Mutating a minibinder against a helix-turn-helix regulator

The target is a helix-turn-helix transcriptional regulator from Methanobrevibacter sp.

Target sequence: MNDEITSTMEELNFLFRKKWTICVLTDLHLGSKHFQDFNNNLPEISTKVLHQTLNELEEAGLIDKKVIQDKPKTTEYALTEKGRLSKNFIKEYYGYIASISSNSSDEEEILKRIMEL

Starting binder sequence: DDRRRRRRRRRLIDLLFFFTAPLTPFLDFILEQLRAAERNGSLNDDALDRIADAARDRFGRALEGLPDRVRRRYGRLLRGLFDYIAALRRRR

In silico complex, binder last:
């Protein structure tokens, strides 16, 4: 009971308080699956921070790391069922951000992102 | 083309980060309410509904000076958050 609520609260803190978490999780919803997909799609994230973010998402149970091939070793990141449940919340989060944006160009860009989800 | 796409993504990331910080008191309030209900042994679906209503009221008042569209989107965000929490609880 207590551990269950604590885990949920940690996931909410993780999603809201860390800069890269929502961005990486969003990219997973959009089809990214290899480390370099995230590196190419998320400008200015360092390799160290990306590894840390992916590890934290795995520890939270939102993604799995999966070896698809042994030779050569090919690793994919994928959403767990728990991670997939976050999709609608993420869409509503973007919708809220768009609504408080003071720039219509920013709002249009955010809404285009929602349509991709 | 790829440079344009990267610039748009960087701006989106910056907007998300910029607007996430004001939600911290909102999240802290919800977490405090969830922990209080858990400690009292009263955390159930009715408690979640009450906490959602309290959050809507408390932070909805902070939004009173904003357009109805913004206030409606806040309501949708809150509902989406609590639907997610409920779904996570049912899976355990």
């Amino acid at each position: 009971m207590n551990d269950e609520i604590t885990s949920t609260m940690e996931e909410l803190n993780f999603l809201f308080r860390k800069k890269w978490t929502i961005c990486v999780l969003t990219d997973l919803h959009l089809g990214s699956k290899h480390f370099q997909d995230f590196n190419n799609n998320l400008p200015e994230i360092s390799t160290k921070v990306l590894h840390q973010t992916l590890n934290e998402l795995e520890e939270a149970g939102l993604i799995d790391k999966k070896v698809i091939q042994d030779k050569p070793k090919t690793t994919e990141y994928a959403l767990t069922e728990k991670g997939r449940l976050s999709k609608n919340f993420i869409k509503e989060y973007y919708g809220y951000i768009a609504s408080i944006s003071s720039n219509s160009s920013d709002e249009e860009e955010i809404l285009k992102r929602i349509m991709e989800l | 083309d790829d440079r344009r796409r990267r610039r748009r993504r960087r701006r989106l990331i910056d907007l998300l980060f910029f607007f996430t910080a004001p939600l911290t008191p909102f999240l802290d309030f919800i977490l405090e309410q969830l922990r209080a209900a858990e400690r009292n042994g009263s955390l159930n679906d009715d408690a979640l509904d009450r906490i959602a209503d309290a959050a809507r009221d408390r932070f909805g008042r902070a939004l009173e000076g904003l357009p109805d569209r913004v206030r409606r989107r806040y309501g949708r965000l809150l509902r989406g958050l609590f639907d997610y929490i409920a779904a996570l609880r049912r899976r355990r």

All structures and binding outcomes described here are computed predictions, and none comes from an experiment.

The first design makes R76S and L81K in the binder's third helix, where R76 forms a salt bridge with target E92 and L81 rests against target F89. The pair is predicted to weaken binding severely, so the starting sequence remains the current lead. No reliable bound arrangement emerges. Either the lost ion pair or a charge placed beside an aromatic ring could be responsible.

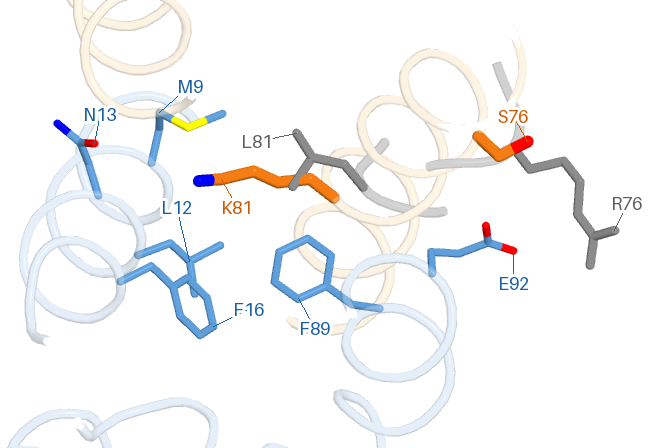
L81K and R76S near target F89 and E92, with old side chains in gray, new ones in orange and target residues in blue. In every panel, a dashed line is a polar contact in that particular model; the text counts only contacts that most of the models share.

In the first helix, T24A replaces a threonine that grazes target R17, and L31K replaces a leucine lying against target M9. Computed binding goes down, and neither mutation is kept. A24 makes no lasting contact, K31 only brushes M9, and binder L34 also loses that methionine, which probably prefers nonpolar neighbors.

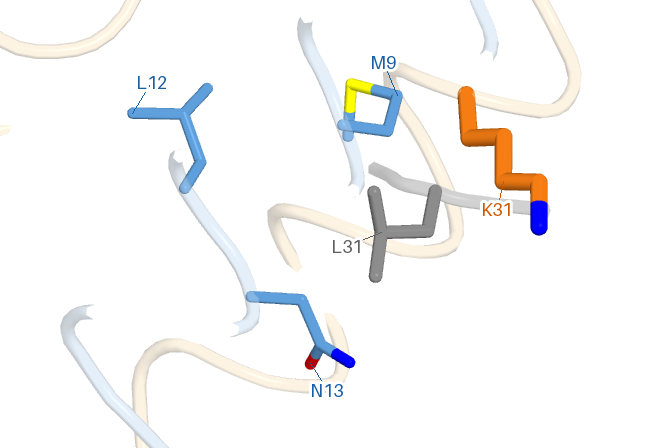
L31K beside target M9, L12 and N13.

L81E and Y84V alter two residues that meet target F89, with Y84 also covering target L85 and S86. The calculation strongly disfavors this design, which is dropped. Its placement is too uncertain to assign contacts, but adding a carboxylate and removing a large ring would both plausibly suit this hydrophobic patch poorly.

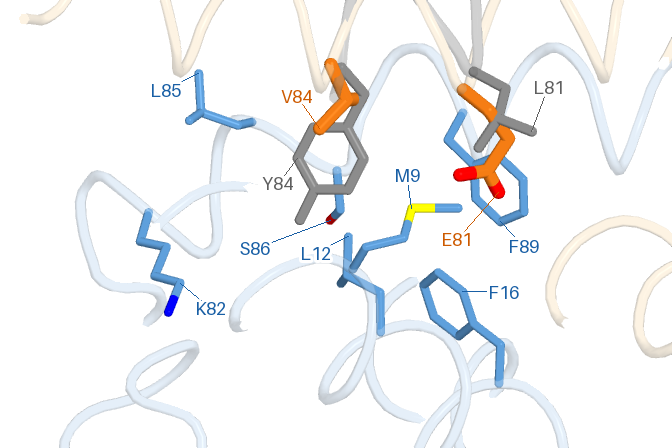
Y84V and L81E with target L85, S86 and F89.

R6A shortens an arginine that skims target P43, while L43V changes a binder loop residue with no regular partner. Predicted binding is about the same, and the current lead stands. A6 has no stable contact, whereas V43 meets target N2 and I5 and makes a backbone hydrogen bond with N2, without evident net benefit.

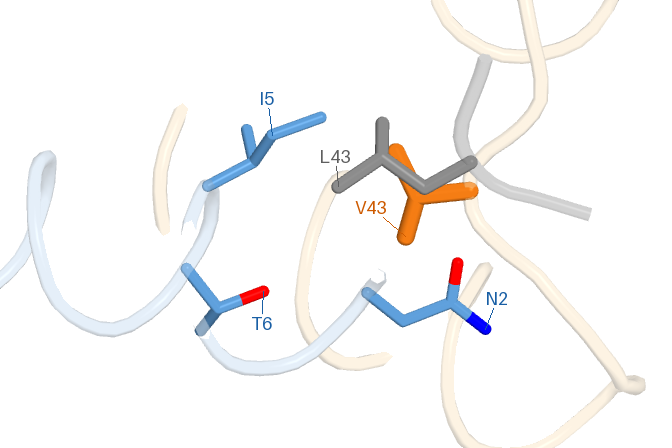
L43V near target N2, I5 and T6.

R11N removes the arginine paired with target D106, and Y84F takes the hydroxyl off the ring covering target L85, S86 and F89. Expected affinity hardly moves, so neither is adopted. The D106 salt bridge disappears, as does the one between binder R8 and target E109, while F84 additionally reaches target L12 and F16. The gains and losses may cancel.

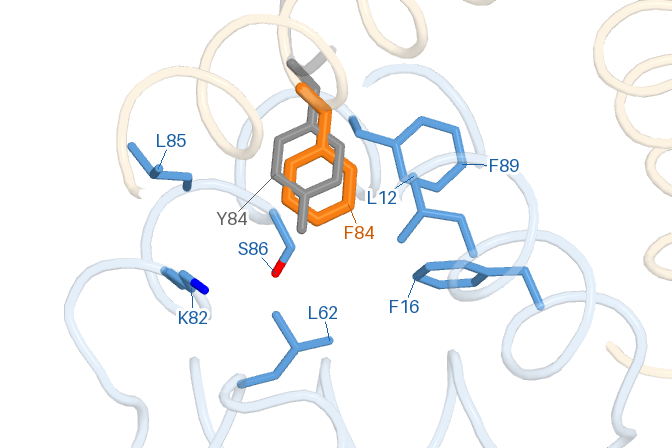
Y84F among target L12, F16, L85 and F89.

F19V and T20Q change adjacent first-helix residues. F19 lies on target I97 and I100, and T20 lightly touches target F16, R17 and Y93. The calculation shows no real preference, leaving the current lead in place. V19 contacts target Y96 and I97, and Q20 hydrogen-bonds to the backbone of target K18, apparently exchanging one adequate fit for another.

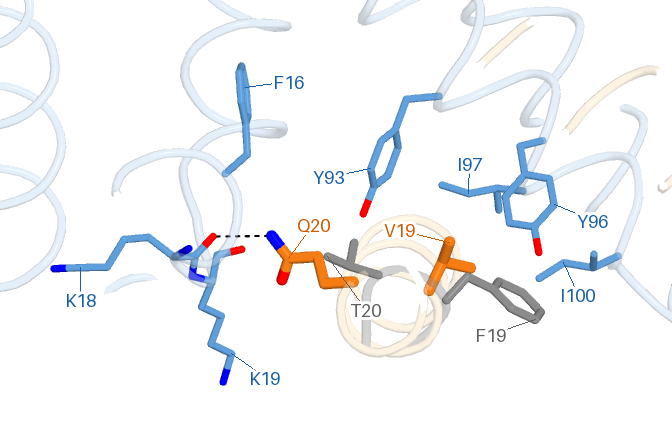
T20Q and F19V with target K18, K19, Y96 and I97.

R76A removes the salt-bridge partner of target E92, and L77I reshapes a leucine nestled among target F89, E92, Y93 and Y96. Together they are expected to reduce affinity greatly and are discarded. The model cannot place the binder with confidence. Both designs lacking R76 have now fared badly, which suggests that its charge matters, although isoleucine's different branching could also disturb the aromatic cluster.

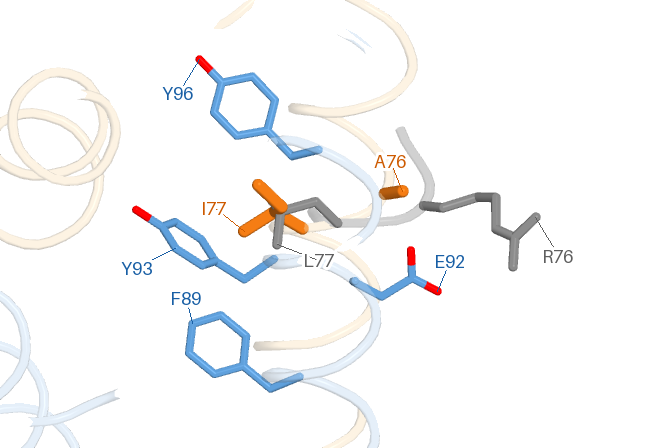
L77I and R76A facing target F89, E92, Y93 and Y96.

The next design combines R9D with L77E. Binder R9 touches target N41 and sits near the like charge of target R113, while L77 occupies the aromatic cluster. Computed binding falls sharply, and the design is set aside. There is no dependable structure to inspect, but the cost of burying glutamate among rings probably exceeds any relief of repulsion at position 9.

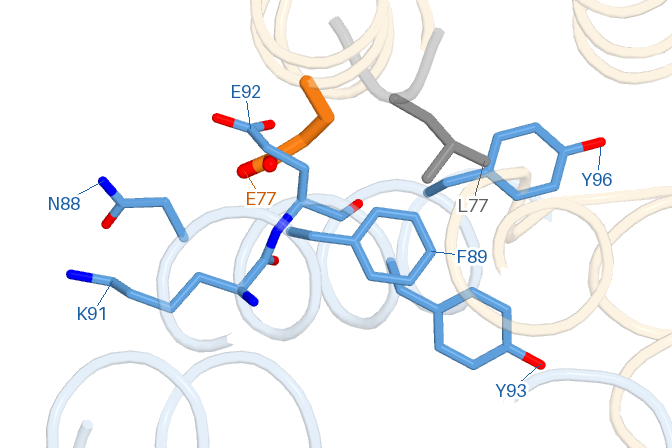
L77E, laid onto the earlier design's pose, with target F89, E92, Y93 and Y96.

T24S changes the threonine at the edge of target R17, and E38R reverses the charge of a residue touching target N2. The modelled interface is about as good as before, and the current lead stays. S24 hydrogen-bonds to R17, and R38 forms a salt bridge with target D3. Such polar contacts may do little more than replace interactions with water.

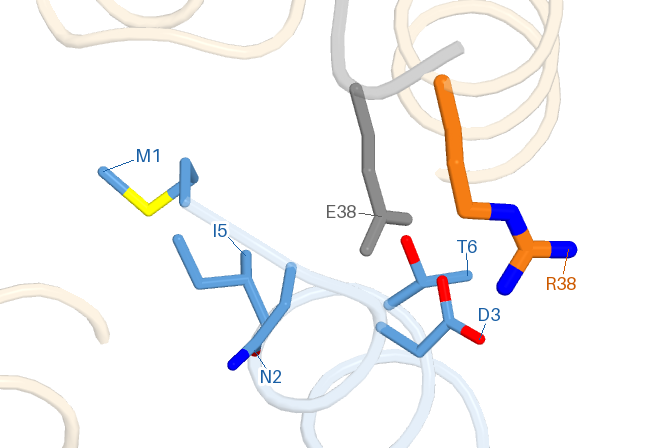
E38R near target N2 and D3.

L23W enlarges a leucine resting on target Y93 and Y96, while E38A trims the glutamate beside target N2. Predicted affinity is essentially unchanged, and neither is retained. W23 contacts target F89 instead, and A38 just skims target N2 and T6. Position 23 seems able to accommodate a different hydrophobic shape.

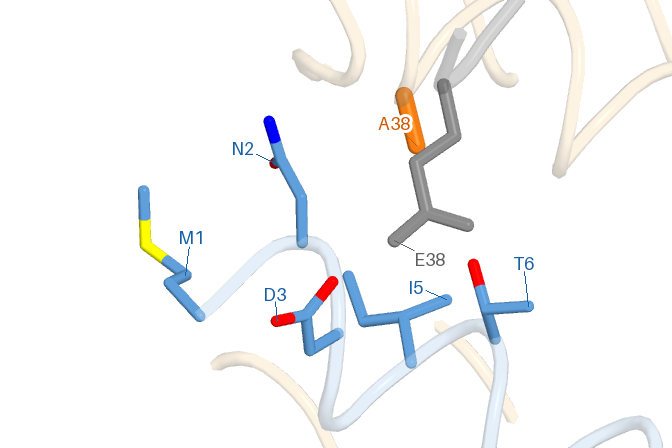
E38A near target N2 and T6.

F19V and E38R are now combined, changing the ring on target I97 and I100 and the glutamate by target N2. Computed binding holds level, so the starting sequence is still the current lead. V19 keeps both isoleucine contacts, suggesting that an aromatic ring is unnecessary there, and R38 again pairs with target D3.

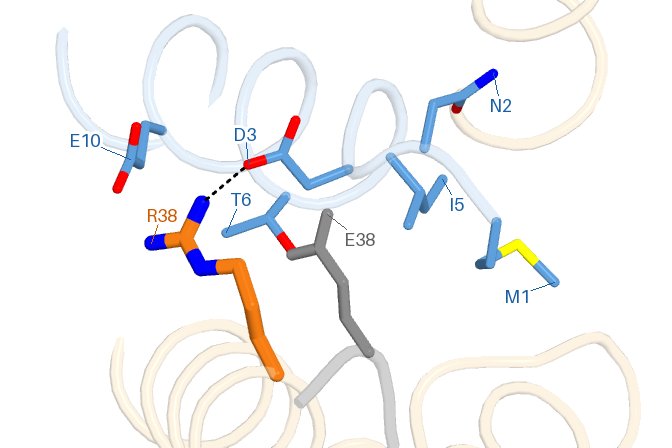
E38R with target N2, D3 and T6.

R35Y, at a first-helix position with no persistent target contact, accompanies E38R at the position touching target N2. This design is predicted to strengthen binding and becomes the current lead, carrying both mutations forward. Y35 lies against target T6 and E10 and hydrogen-bonds to E10, R38 pairs with target D3, and binder L27 gains a backbone hydrogen bond with target N13. Since earlier designs containing E38R were neutral, the tyrosine may be the difference, though it is not tested alone.

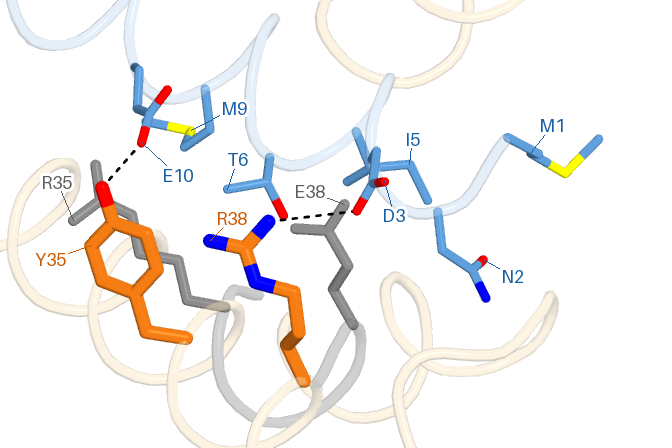
E38R and R35Y along target D3, T6 and E10.

Y35R returns arginine to the site over target T6 and E10, and D45L changes a loop residue that grazes target M1. The modelled interface deteriorates, and both are rejected. R35 forms a salt bridge with E10 but misses T6, L45 finds no regular partner, and the backbone hydrogen bond between binder L27 and target N13 is lost. An ion pair may be a poor substitute for the ring, although the loop mutation could contribute.

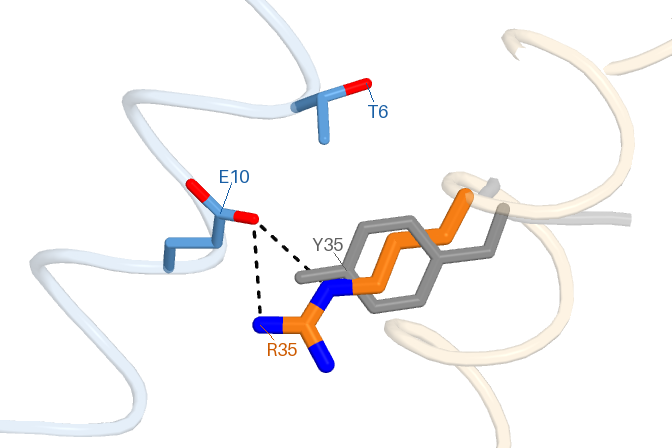
Y35R beside target T6 and E10.

L27A shortens a leucine that contacts target M9, N13 and F16 in the current lead. R91E reverses a charge paired with target E81 and adjacent to target K82. A large loss of affinity is predicted, and the current lead is unchanged. A27 touches only N13, while E91 remains against E81 without the salt bridge. Reduced hydrophobic coverage and repulsion between acids are both plausible causes.

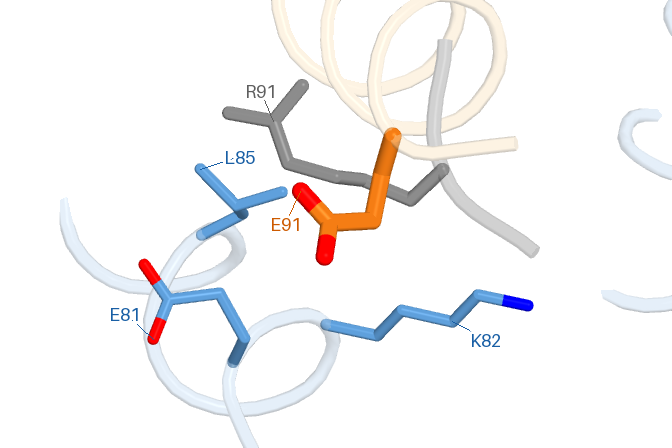
R91E with target E81, K82 and L85.

L27I changes the same leucine on target M9, N13 and F16, while V70N puts an amide where valine meets target S99 and I100. The combination is heavily disfavored by the calculation and goes no further. I27 loses M9 and the backbone hydrogen bond with N13, and N70 trades its packing for a hydrogen bond to the S99 backbone. Close nonpolar fit probably matters at one or both sites.

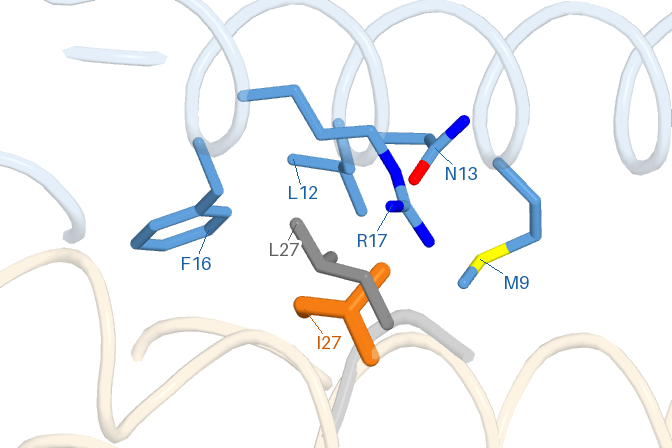
L27I among target M9, N13, F16 and R17.

I30M replaces an isoleucine on target M9, and R38L removes the arginine paired with target D3. Computed binding drops steeply, so neither is taken up. M30 still touches M9 and L38 meets target N2, but the salt bridge is gone, and binder L27 loses M9 and its backbone hydrogen bond with target N13. Position 38 tolerated alanine earlier, so disturbed packing around L27 may matter more than the lost charge.

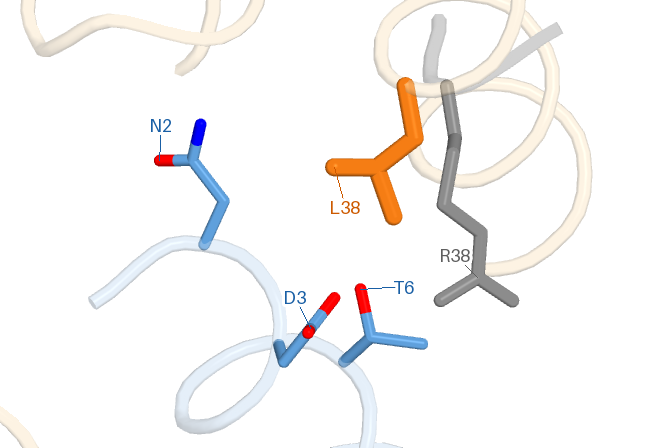
R38L near target N2, D3 and T6.

In the third helix, Y74F removes a hydroxyl from the ring against target Y96, and L81Y enlarges the leucine on target F89. The modelled interface improves, and both mutations join the current lead. F74 keeps Y96, while Y81 spans target L12 and F89. Given the results with lysine and glutamate, position 81 appears to suit a bulky, uncharged side chain, but the benefit cannot be divided between the two mutations.

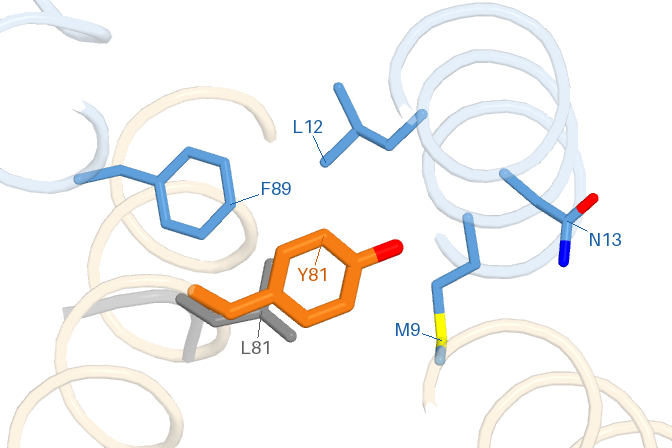
L81Y with target L12 and F89.

Y35R, replacing the tyrosine hydrogen-bonded to target E10, is paired with R56N, at a second-helix site with no sustained target contact. The design is expected to reduce affinity and is not kept. R35 again makes a salt bridge with E10, and N56 stays unengaged. Two setbacks with different accompanying mutations strengthen the inference that position 35 prefers tyrosine to arginine.

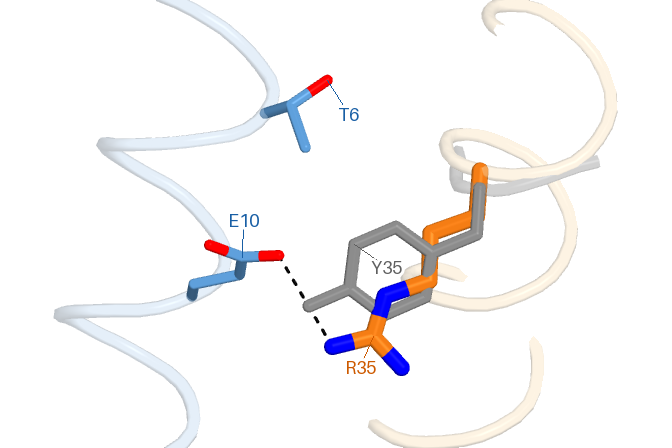
Y35R facing target T6 and E10.

L16V, made alone, shortens a first-helix leucine that touches target C23, Y93 and Y94. The calculation favors it, and it enters the current lead. V16 retains C23 and Y94 and contacts target I22 in place of Y93. The smaller branched side chain may sit more comfortably here, although some contacts elsewhere are lost and the contacts alone do not explain the gain.

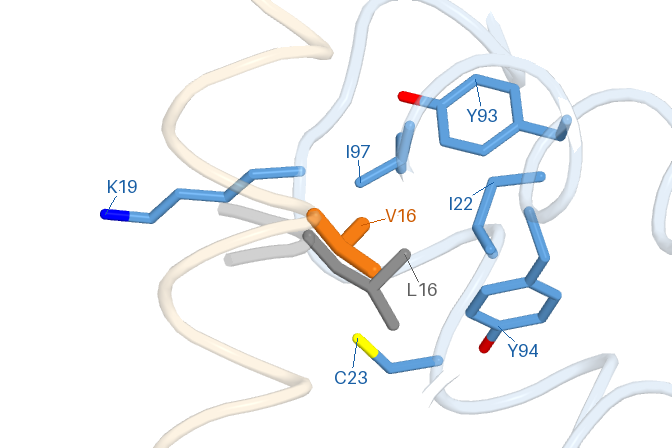
L16V among target I22, C23, Y93 and Y94.

The best design overall carries L16V, R35Y, E38R, Y74F and L81Y. It is predicted to bind far more strongly than the starting binder, and its interface is modelled with confidence.

Final binder sequence: DDRRRRRRRRRLIDLVFFFTAPLTPFLDFILEQLYAARRNGSLNDDALDRIADAARDRFGRALEGLPDRVRRRFGRLLRGYFDYIAALRRRR

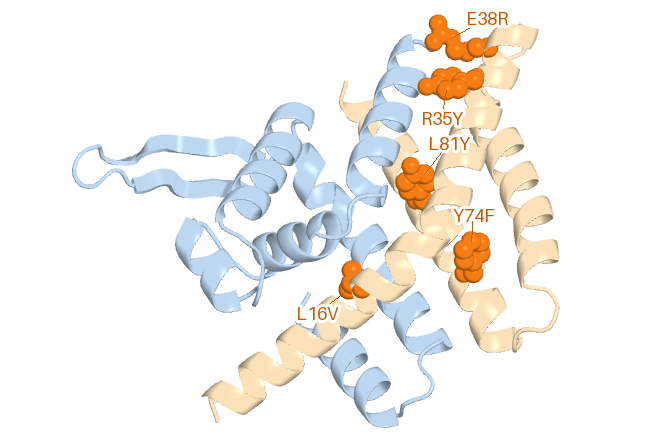
The whole final complex, with the target in pale blue, the binder in pale orange and side chains that differ from the start as orange spheres.

The predictions favor a binder that presents a broad hydrophobic face from its first and third helices. On the third, they favor leucine at 77 among target F89, Y93 and Y96, a bulky uncharged residue at 81, and aromatic rings at 74 and 84. On the first, they favor valine at 16 against target I22, C23 and Y94, leucine at 27 by target N13 and F16, and retention of I30 and L31 over target M9. Positions 19 and 23 appear to tolerate other hydrophobic side chains. Only the preference at 16 rests on an isolated mutation.

Around this face, the calculations favor tyrosine at 35 against target E10 and designs that keep arginines at 38, 76 and 91 opposite target D3, E92 and E81. They disfavor designs that put charge at 31, 77 or 81, shorten or rebranch the leucine at 27, or make position 70 polar. An added salt bridge or hydrogen bond does not reliably raise predicted affinity, especially when it comes at the expense of nonpolar contact.